The target is a bacterial endonuclease: MHRKLSSNEIEAANRGEVSALLIRLGYQIYRPEADVDGVDLVLRQPSGDLVSVQLKSRLTVNWKLYGGRGIWMLFPGSPWDADEVRRWYLMPHDLLFQVMEKRHGHAPKWDGSWSVAKPAKDLLGFLEKTELRALR

Starting minibinder: MHFSSEQEDRREFFAEEAQQAFKEKLEKFKSGKDKEELKKRLASIIRILAQLMGGEEAKSYLEELEKAVKKQ

Modelled complex:
């Protein structure tokens, strides 16, 4: 019997999973003492550059919350409970926002935000270039 | 510590995407529609370019935006 996890437990599991991947790839992870302005992590990239990161459980863009702030989005390509090894993607929010705006911005319900747990196959193909890759 | 070629390829991909986004938004800005919103979007893209290629290389994009703003 499998216990259904709460959203907080899923967030903790996501953080643990992606932190291990990031460390293997040579990133250093810094956590803010307080959660301010939607920054969950600061990463030192292997190049030495620091980036402010919002960690999400699914692909998410939101201009009001994250637009114009130099924030990078870190998210998986499949839901927590998918029966597969999850792939993780890291890219600047405002570039991801432009992609999602082109795909969905004509819709009547568009409000400058979009979120999806399982991106479409063509979108995953695009996201492949943003993937945090370990050896397979 | 060595910087992998895949991480360099991602940086170049993001730079190319940001450069393309800048060109598209600048053309819309010059057409006279949604100028305040587009100026904010262009400033954001310039910030991304500075993160990816350095402030000196990003200066040319800031100069292009400043030229377009002055021609109003």
């Amino acid at each position: 019997m499998h216990r259904k996890l709460s959203s907080n437990e899923i967030e903790a599991a996501n953080r643990g999973e992606v932190s291990a991947l990031l460390i293997r790839l040579g990133y250093q992870i810094y956590r803010p003492e307080a959660d301010v302005d939607g920054v969950d992590l600061v990463l030192r990239q292997p190049s030495g550059d620091l980036v402010s990161v919002q960690l999400k459980s699914r692909l998410t863009v939101n201009w009001k919350l994250y637009g114009g702030r130099g924030i990078w989005m870190l998210f998986p390509g499949s839901p927590w409970d998918a029966d597969e090894v999850r792939r993780w993607y890291l890219m600047p929010h405002d570039l991801l926002f432009q992609v999602m705006e082109k795909r969905h911005g004509h819709a009547p319900k568009w409000d400058g935000s979009w979120s999806v747990a399982k991106p479409a196959k063509d979108l995953l193909g695009f996201l492949e270039k943003t993937e945090l890759r370990a050896l397979r | 510590m060595h910087f992998s070629s895949e991480q360099e390829d991602r940086r170049e991909f993001f730079a190319e995407e940001a450069q393309q986004a800048f060109k598209e938004k600048l053309e819309k800005f010059k057409s006279g529609k949604d100028k305040e919103e587009l100026k904010k979007r262009l400033a954001s893209i310039i910030r991304i370019l500075a993160q990816l290629m350095g402030g000196e290389e990003a200066k040319s994009y800031l100069e292009e935006l400043e030229k377009a703003v002055k021609k109003q």

All structures and binding outcomes here were predicted by a model, not measured in an experiment.

## Candidate 1

With Phe13→Leu and Ser44→Asp, predicted binding was far weaker than that of the template (the best design so far, here the starting binder). On helix 1, Phe13 had rested against the target's Phe126, Lys129 and Thr130, whereas leucine reached only Lys129. On helix 2, Ser44 had hydrogen-bonded to the target's Asp94, and aspartate put two negative charges side by side. Lost packing and repulsion could both have contributed.

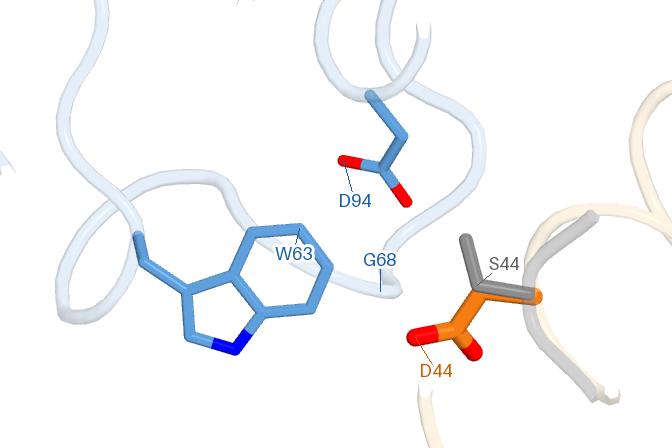
Ser44→Asp (old side chain gray, new orange) with the target's Trp63, Gly68 and Asp94 (blue). The close-ups each come from a single predicted structure, whose polar contacts are dashed; the description keeps to bonds found in a majority of the models.

## Candidate 2

When Arg10→Phe and Ser44→Phe were introduced, the computed verdict was a large impairment. Arg10, on helix 1, had hydrogen-bonded to the target's Tyr27, and Ser44 to its Asp94. A phenylalanine side chain can make neither bond, but the model could not place this binder reliably, so the new contacts are unknown.

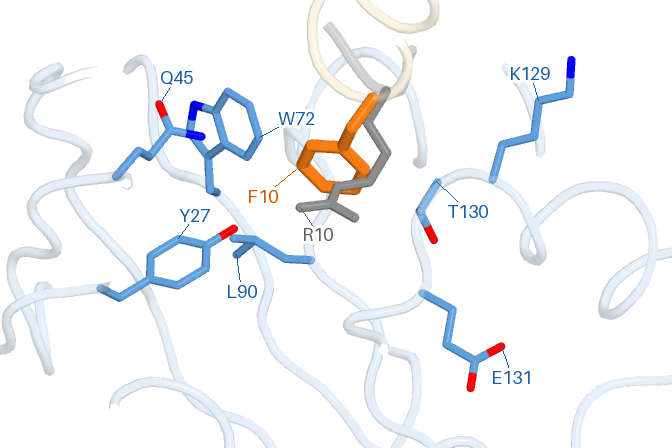
Arg10→Phe with nearby target residues, including Tyr27, Trp72 and Thr130.

## Candidate 3

The model estimated that Glu24→Arg and Glu37→Arg left binding about the same. On helix 1, Glu24 had formed a hydrogen bond to the target's Gln98 and a salt bridge to its Lys102; arginine faced that lysine with a like charge. On helix 2, position 37 went from grazing the target's Trp63 to pairing with its Glu101. Gain and loss may have cancelled, and neither change was kept.

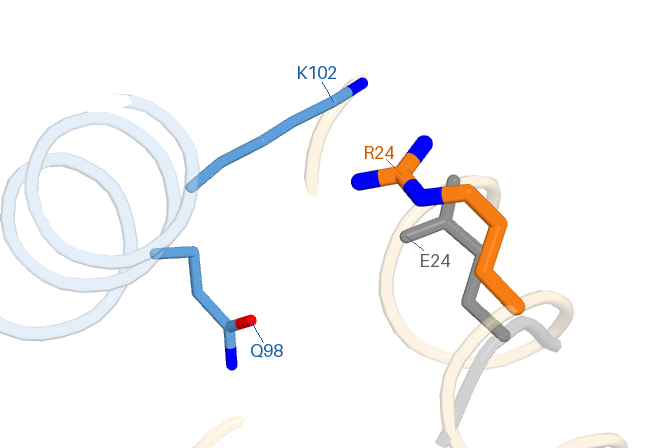
Glu24→Arg beside the target's Gln98 and Lys102.

## Candidate 4

The binder with Arg11→Gln and Phe13→Glu was predicted to fall far short of the template. Glutamine lost Arg11's hydrogen bond to the target's Ser47 and salt bridge to its Asp49. Glu13 touched only the target's Lys129, and its charge probably suited that patch less well than an aromatic ring.

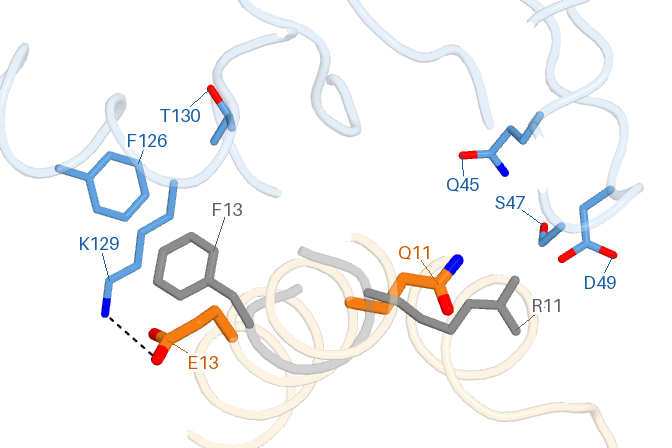
Phe13→Glu and Arg11→Gln with target residues including Ser47, Asp49, Phe126 and Lys129.

## Candidate 5

As for Glu37→Ala and Ser44→Arg, the pair greatly weakened predicted affinity. Alanine gave up only a marginal contact with the target's Trp63. Arg44 might have paired with the target's Asp94, but it lost serine's hydrogen bond and merely brushed Trp63. That made position 44 the likelier cause.

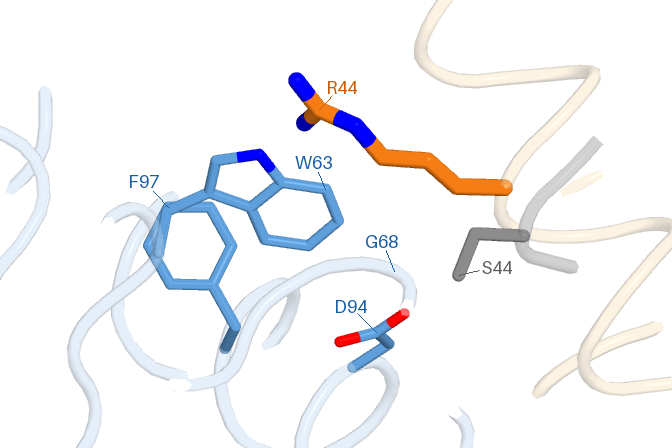
Ser44→Arg among the target's Trp63, Gly68, Asp94 and Phe97.

## Candidate 6

With Phe13→Leu and Glu24→Lys, the modelled association deteriorated sharply. Leucine again lost the target's Phe126 and Thr130, while Lys24 turned a salt bridge with the target's Lys102 into a meeting of positive charges. Unlike in candidate 3, no new salt bridge offset the reversal.

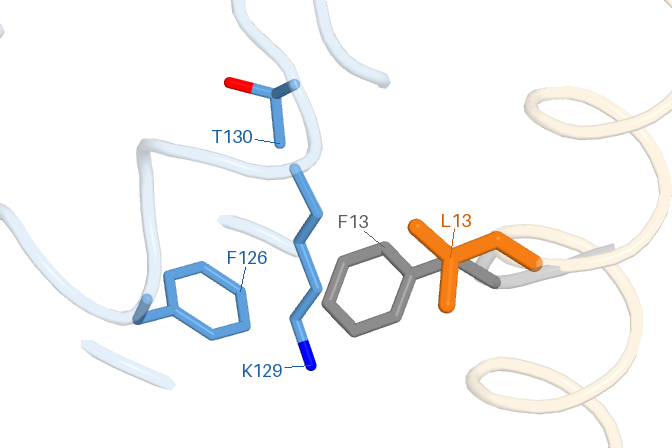
Phe13→Leu against the target's Phe126, Lys129 and Thr130.

## Candidate 7

For the Arg10→Tyr and Phe13→Asp variant, computed binding was much weaker than the template's. Position 10 traded its hydrogen bond to the target's Tyr27 for contact with Lys129. Asp13 formed a salt bridge with that same lysine but lost the target's Phe126 and Thr130. The new charge pair apparently could not cover the combined losses.

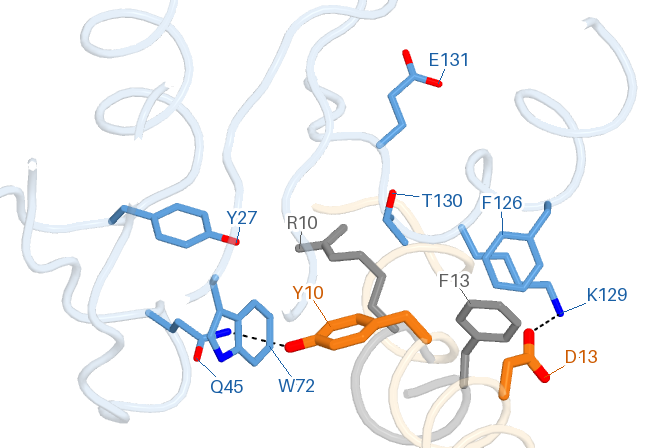
Arg10→Tyr and Phe13→Asp with target residues including Tyr27, Phe126, Lys129 and Thr130.

## Candidate 8

Introducing Phe13→His and Arg41→Tyr impaired predicted binding. The smaller, more polar His13 retained only the target's Lys129. On helix 2, Arg41 had lain against the target's Trp63 and Phe97 and formed a salt bridge with its Glu101; tyrosine kept the aromatic contacts without the bridge. This pairing could not show which loss mattered.

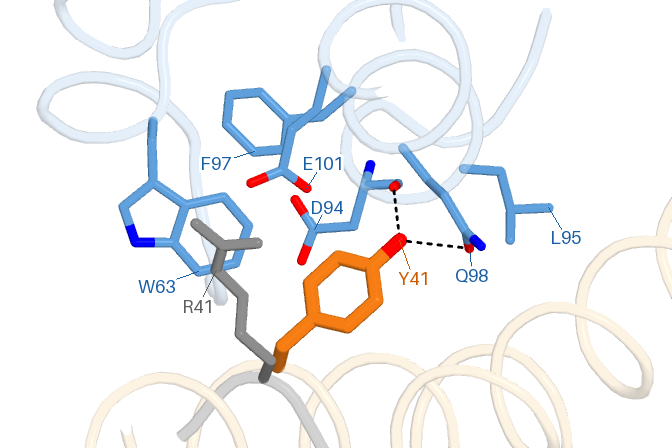
Arg41→Tyr with target residues including Trp63, Phe97 and Glu101.

## Candidate 9

By the model's estimate, Phe13→Met and Ile48→Val made little difference to binding, and the template stayed. Methionine touched only the target's Lys129. On helix 2, the shorter Val48 kept the target's Pro92 but lost its Asp94 and Leu95. New packing by the binder's Glu17, Ser44 and Gln51 may have compensated, though the contacts did not really explain why methionine fared better than leucine.

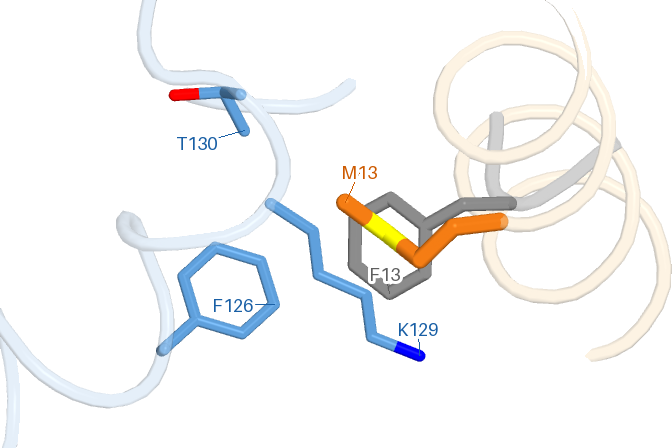
Phe13→Met beside the target's Phe126, Lys129 and Thr130.

## Candidate 10

The binder with Phe3→Ala and Arg10→Gln roughly matched the template in predicted binding and was not adopted. Early in helix 1, alanine lost most of Phe3's contact with the target's Pro46. Gln10 hydrogen-bonded to the target's backbone at Lys129 and Glu131 instead of to Tyr27, suggesting that a neutral polar side chain could serve here.

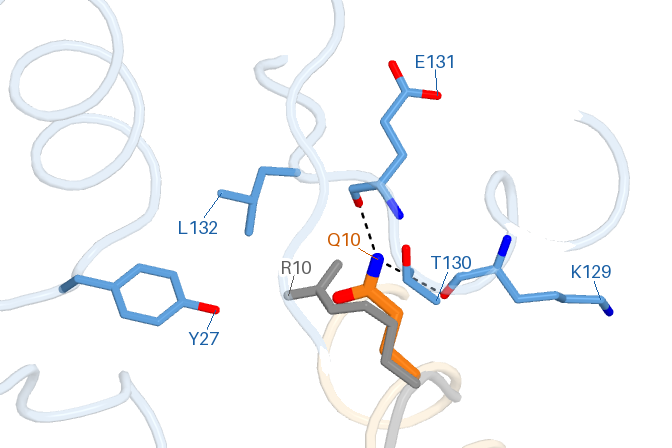
Arg10→Gln with target residues including Tyr27, Lys129 and Glu131.

## Candidate 11

Arg10→Glu with Ala21→Leu weakened computed affinity severely. Leu21, on helix 1, made fuller contact with the target's Gln98 than alanine had. However, Glu10 lost the hydrogen bond to the target's Tyr27, and the binder's Arg11 lost its own to the target's Ser47. Unlike arginine or glutamine, glutamate cannot donate hydrogen bonds, which may have made it a poor fit.

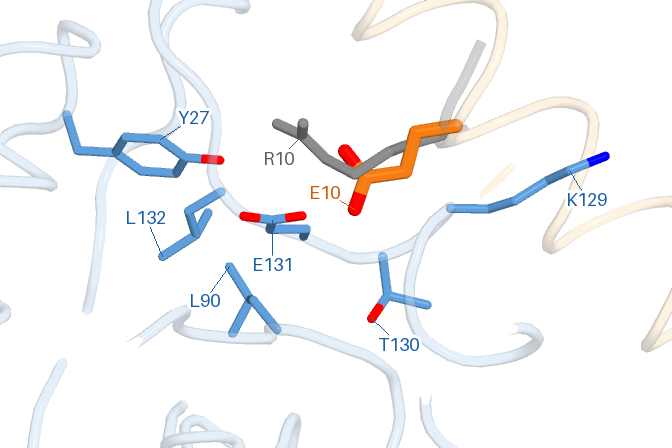
Arg10→Glu with target residues including Tyr27, Lys129 and Thr130.

## Candidate 12

With Phe3→Leu and Arg10→Glu, association appeared to worsen in the model. Position 3 shifted from the target's Pro46 to its Ser47, and Glu10 again exchanged a hydrogen bond for glancing contacts. Two setbacks with different partners cast suspicion on Glu10 without isolating it.

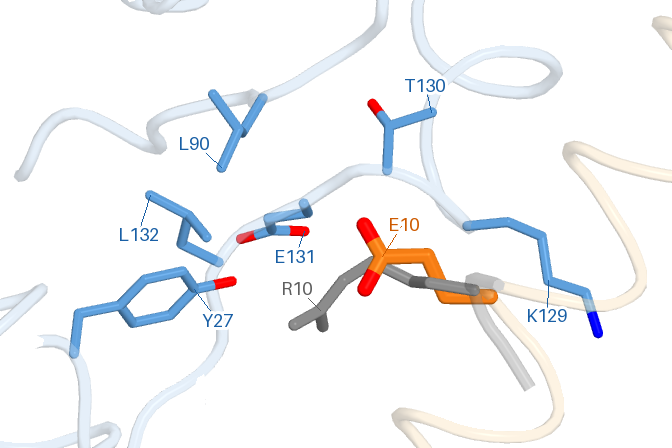
Arg10→Glu with target residues including Tyr27, Leu90 and Thr130.

## Candidate 13

Predicted binding of the Lys25→Leu and Arg47→Lys variant was stronger than the template's. On helix 1, position 25 swapped a salt bridge with the target's Glu101 for packing against its Gln98. On helix 2, Lys47 only skimmed the target's Gly68, whose backbone Arg47 had hydrogen-bonded. Exposed polar bonds compete with water, so leucine's packing may have been worth more, although the contacts alone did not explain the gain.

Both changes entered the template. In it, the binder's Arg10 bonded to the target's backbone at Thr130 and Glu131 rather than to Tyr27.

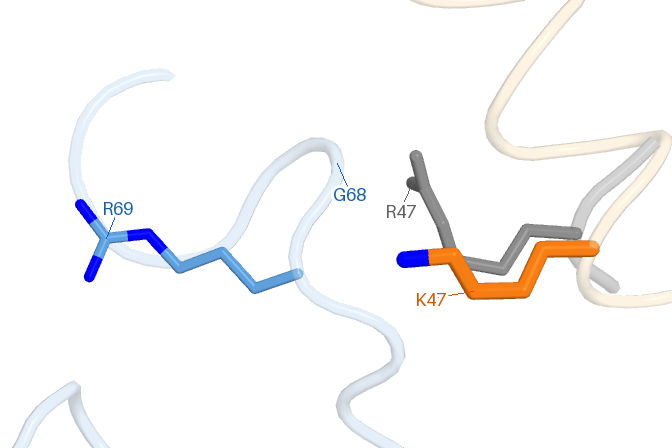
Arg47→Lys beside the target's Gly68 and Arg69.

## Candidate 14

Once Arg10→Met and Phe13→Leu were added, the prediction was a large loss of binding. Methionine lay against the target's Thr130 but could not reproduce arginine's backbone hydrogen bonds. Leu13 again reached only the target's Lys129, as in both earlier setbacks that included it.

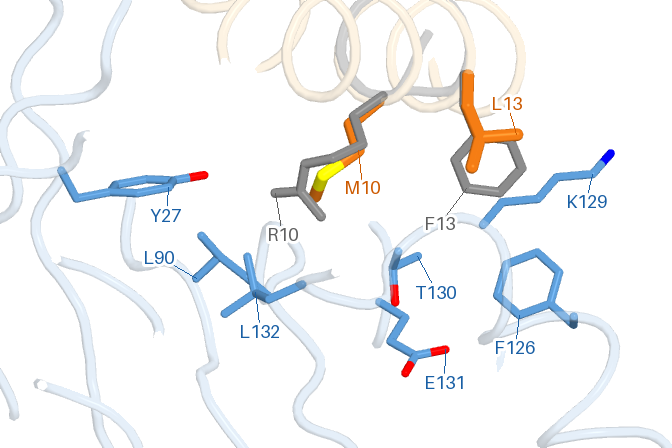
Arg10→Met and Phe13→Leu with target residues including Phe126, Lys129, Thr130 and Glu131.

## Candidate 15

The model estimated that Met1→Lys and Arg41→Ala diminished binding. At the binder's N-terminus, lysine lost methionine's contact with the target's Ser47. Ala41 was too short to maintain packing with the target's Trp63 and Phe97 or bonds to its Gln98 and Glu101, which was probably the greater cost.

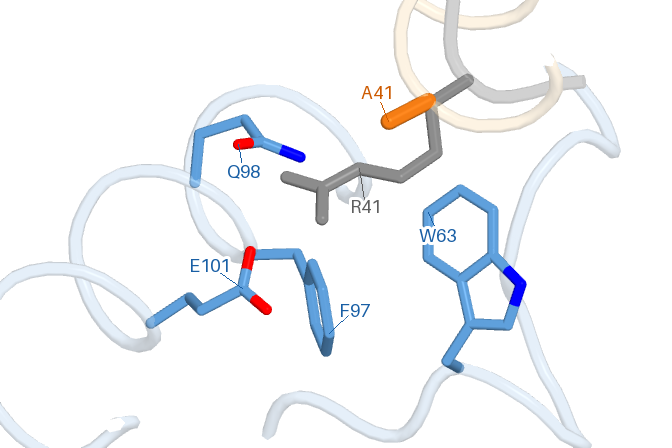
Arg41→Ala facing the target's Trp63, Phe97, Gln98 and Glu101.

## Candidate 16

The binder with Arg10→Ile and Glu17→Met came out about level with the template in computed binding. Isoleucine lost the bonds to the target's backbone, while position 17, on helix 1, moved from the target's Phe126 to its Met91 and Leu95. That hydrophobic pairing may have balanced the loss. Neither change was carried forward.

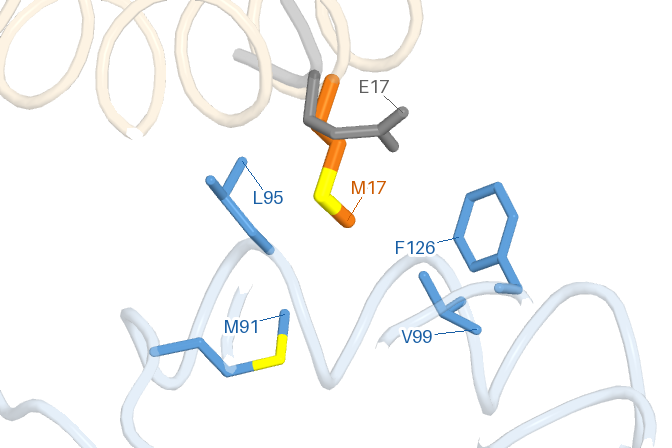
Glu17→Met among the target's Met91, Leu95, Val99 and Phe126.

## Candidate 17

Arg10→Trp and Phe13→Lys together cut predicted affinity steeply. Tryptophan reached the target's Trp72 at the expense of arginine's backbone bonds. Lys13 made no lasting contact with the patch that phenylalanine had covered, perhaps because the target's Lys129 carries the same charge.

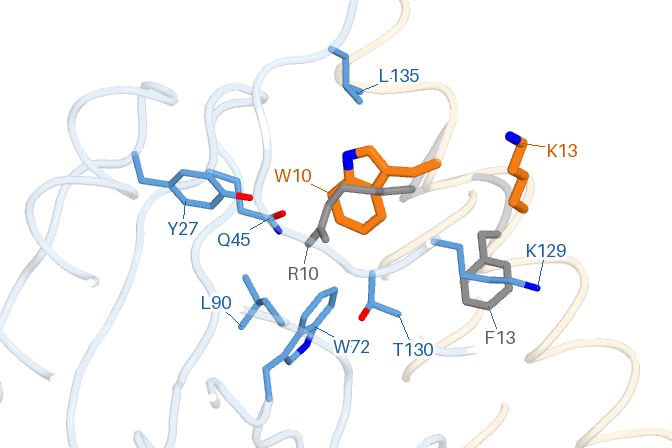
Arg10→Trp and Phe13→Lys with target residues including Trp72, Lys129 and Thr130.

## Candidate 18

With Phe3→Tyr and Arg41→Asn, modelled association declined. Tyr3 kept the target's Ser47 but lost its Pro46. Asn41, like alanine before it, only grazed the target's Trp63 and Gln98, again suggesting that a short side chain could not span this gap.

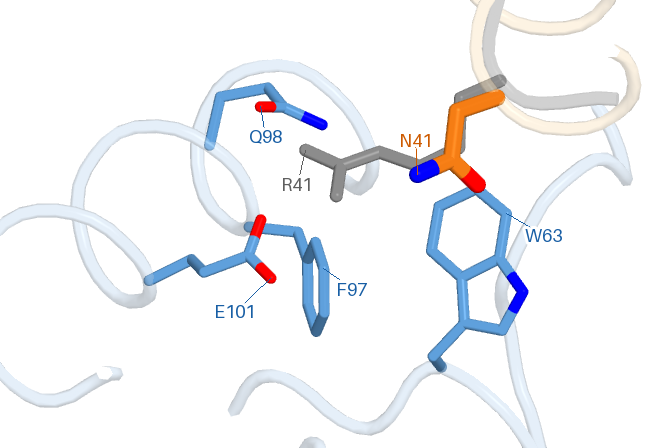
Arg41→Asn opposite the target's Trp63, Phe97, Gln98 and Glu101.

## Candidate 19

For Ser4→Val with Arg41→Tyr, predicted binding was stronger than the template's, and both changes were kept. On helix 1, Ser4 had lacked a stable contact; valine settled against the target's Pro46, and the binder's Phe3 gained the target's Arg24, Leu25 and Gly26. Tyr41 covered the target's Trp63, Phe97 and Gln98 without the Glu101 salt bridge, suggesting that bulk mattered more than charge. Tyrosine had also featured in the weaker candidate 8, with another partner and template, so it cannot take the credit alone.

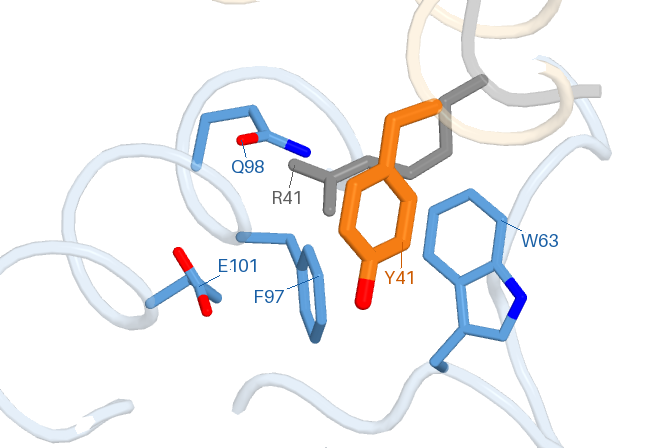
Arg41→Tyr with the target's Trp63, Phe97, Gln98 and Glu101.

## What the predictions favor

Candidate 19 was the best design, carrying Ser4→Val, Lys25→Leu, Arg41→Tyr and Arg47→Lys, and was predicted to bind far better than the starting binder.

Final sequence: MHFVSEQEDRREFFAEEAQQAFKELLEKFKSGKDKEELKKYLASIIKILAQLMGGEEAKSYLEELEKAVKKQ

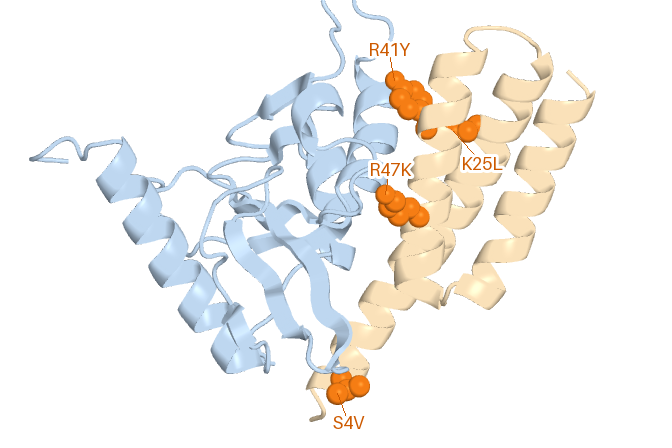
The final complex, with the target pale blue, the binder pale orange and side chains that differ from the start as orange spheres.

The predictions favored an aromatic center on helix 1, with Phe13 against the target's Phe126, Lys129 and Thr130. Its neighbor Phe14, never varied, covered the target's Trp72, Met91, Pro92, Leu95 and Thr130. On helix 2, they favored a large side chain at 41 over the target's Trp63 and Phe97, and a small serine at 44 beside its Asp94.

Around this center, both improvements added a nonpolar contact: the binder's Leu25 with the target's Gln98, and Val4 with the target's Pro46. The binder's Glu24 complemented the target's Lys102, and Arg10 supplied hydrogen bonds, although candidates with glutamine or isoleucine at 10 held level.

The predictions argued against leucine, histidine or charged residues at binder position 13, where methionine was the only substitute tolerated. They also disfavored acidic or bulky residues at 44, short ones at 41 and glutamate at 10. Because every candidate combined two changes, each of these preferences remains an inference.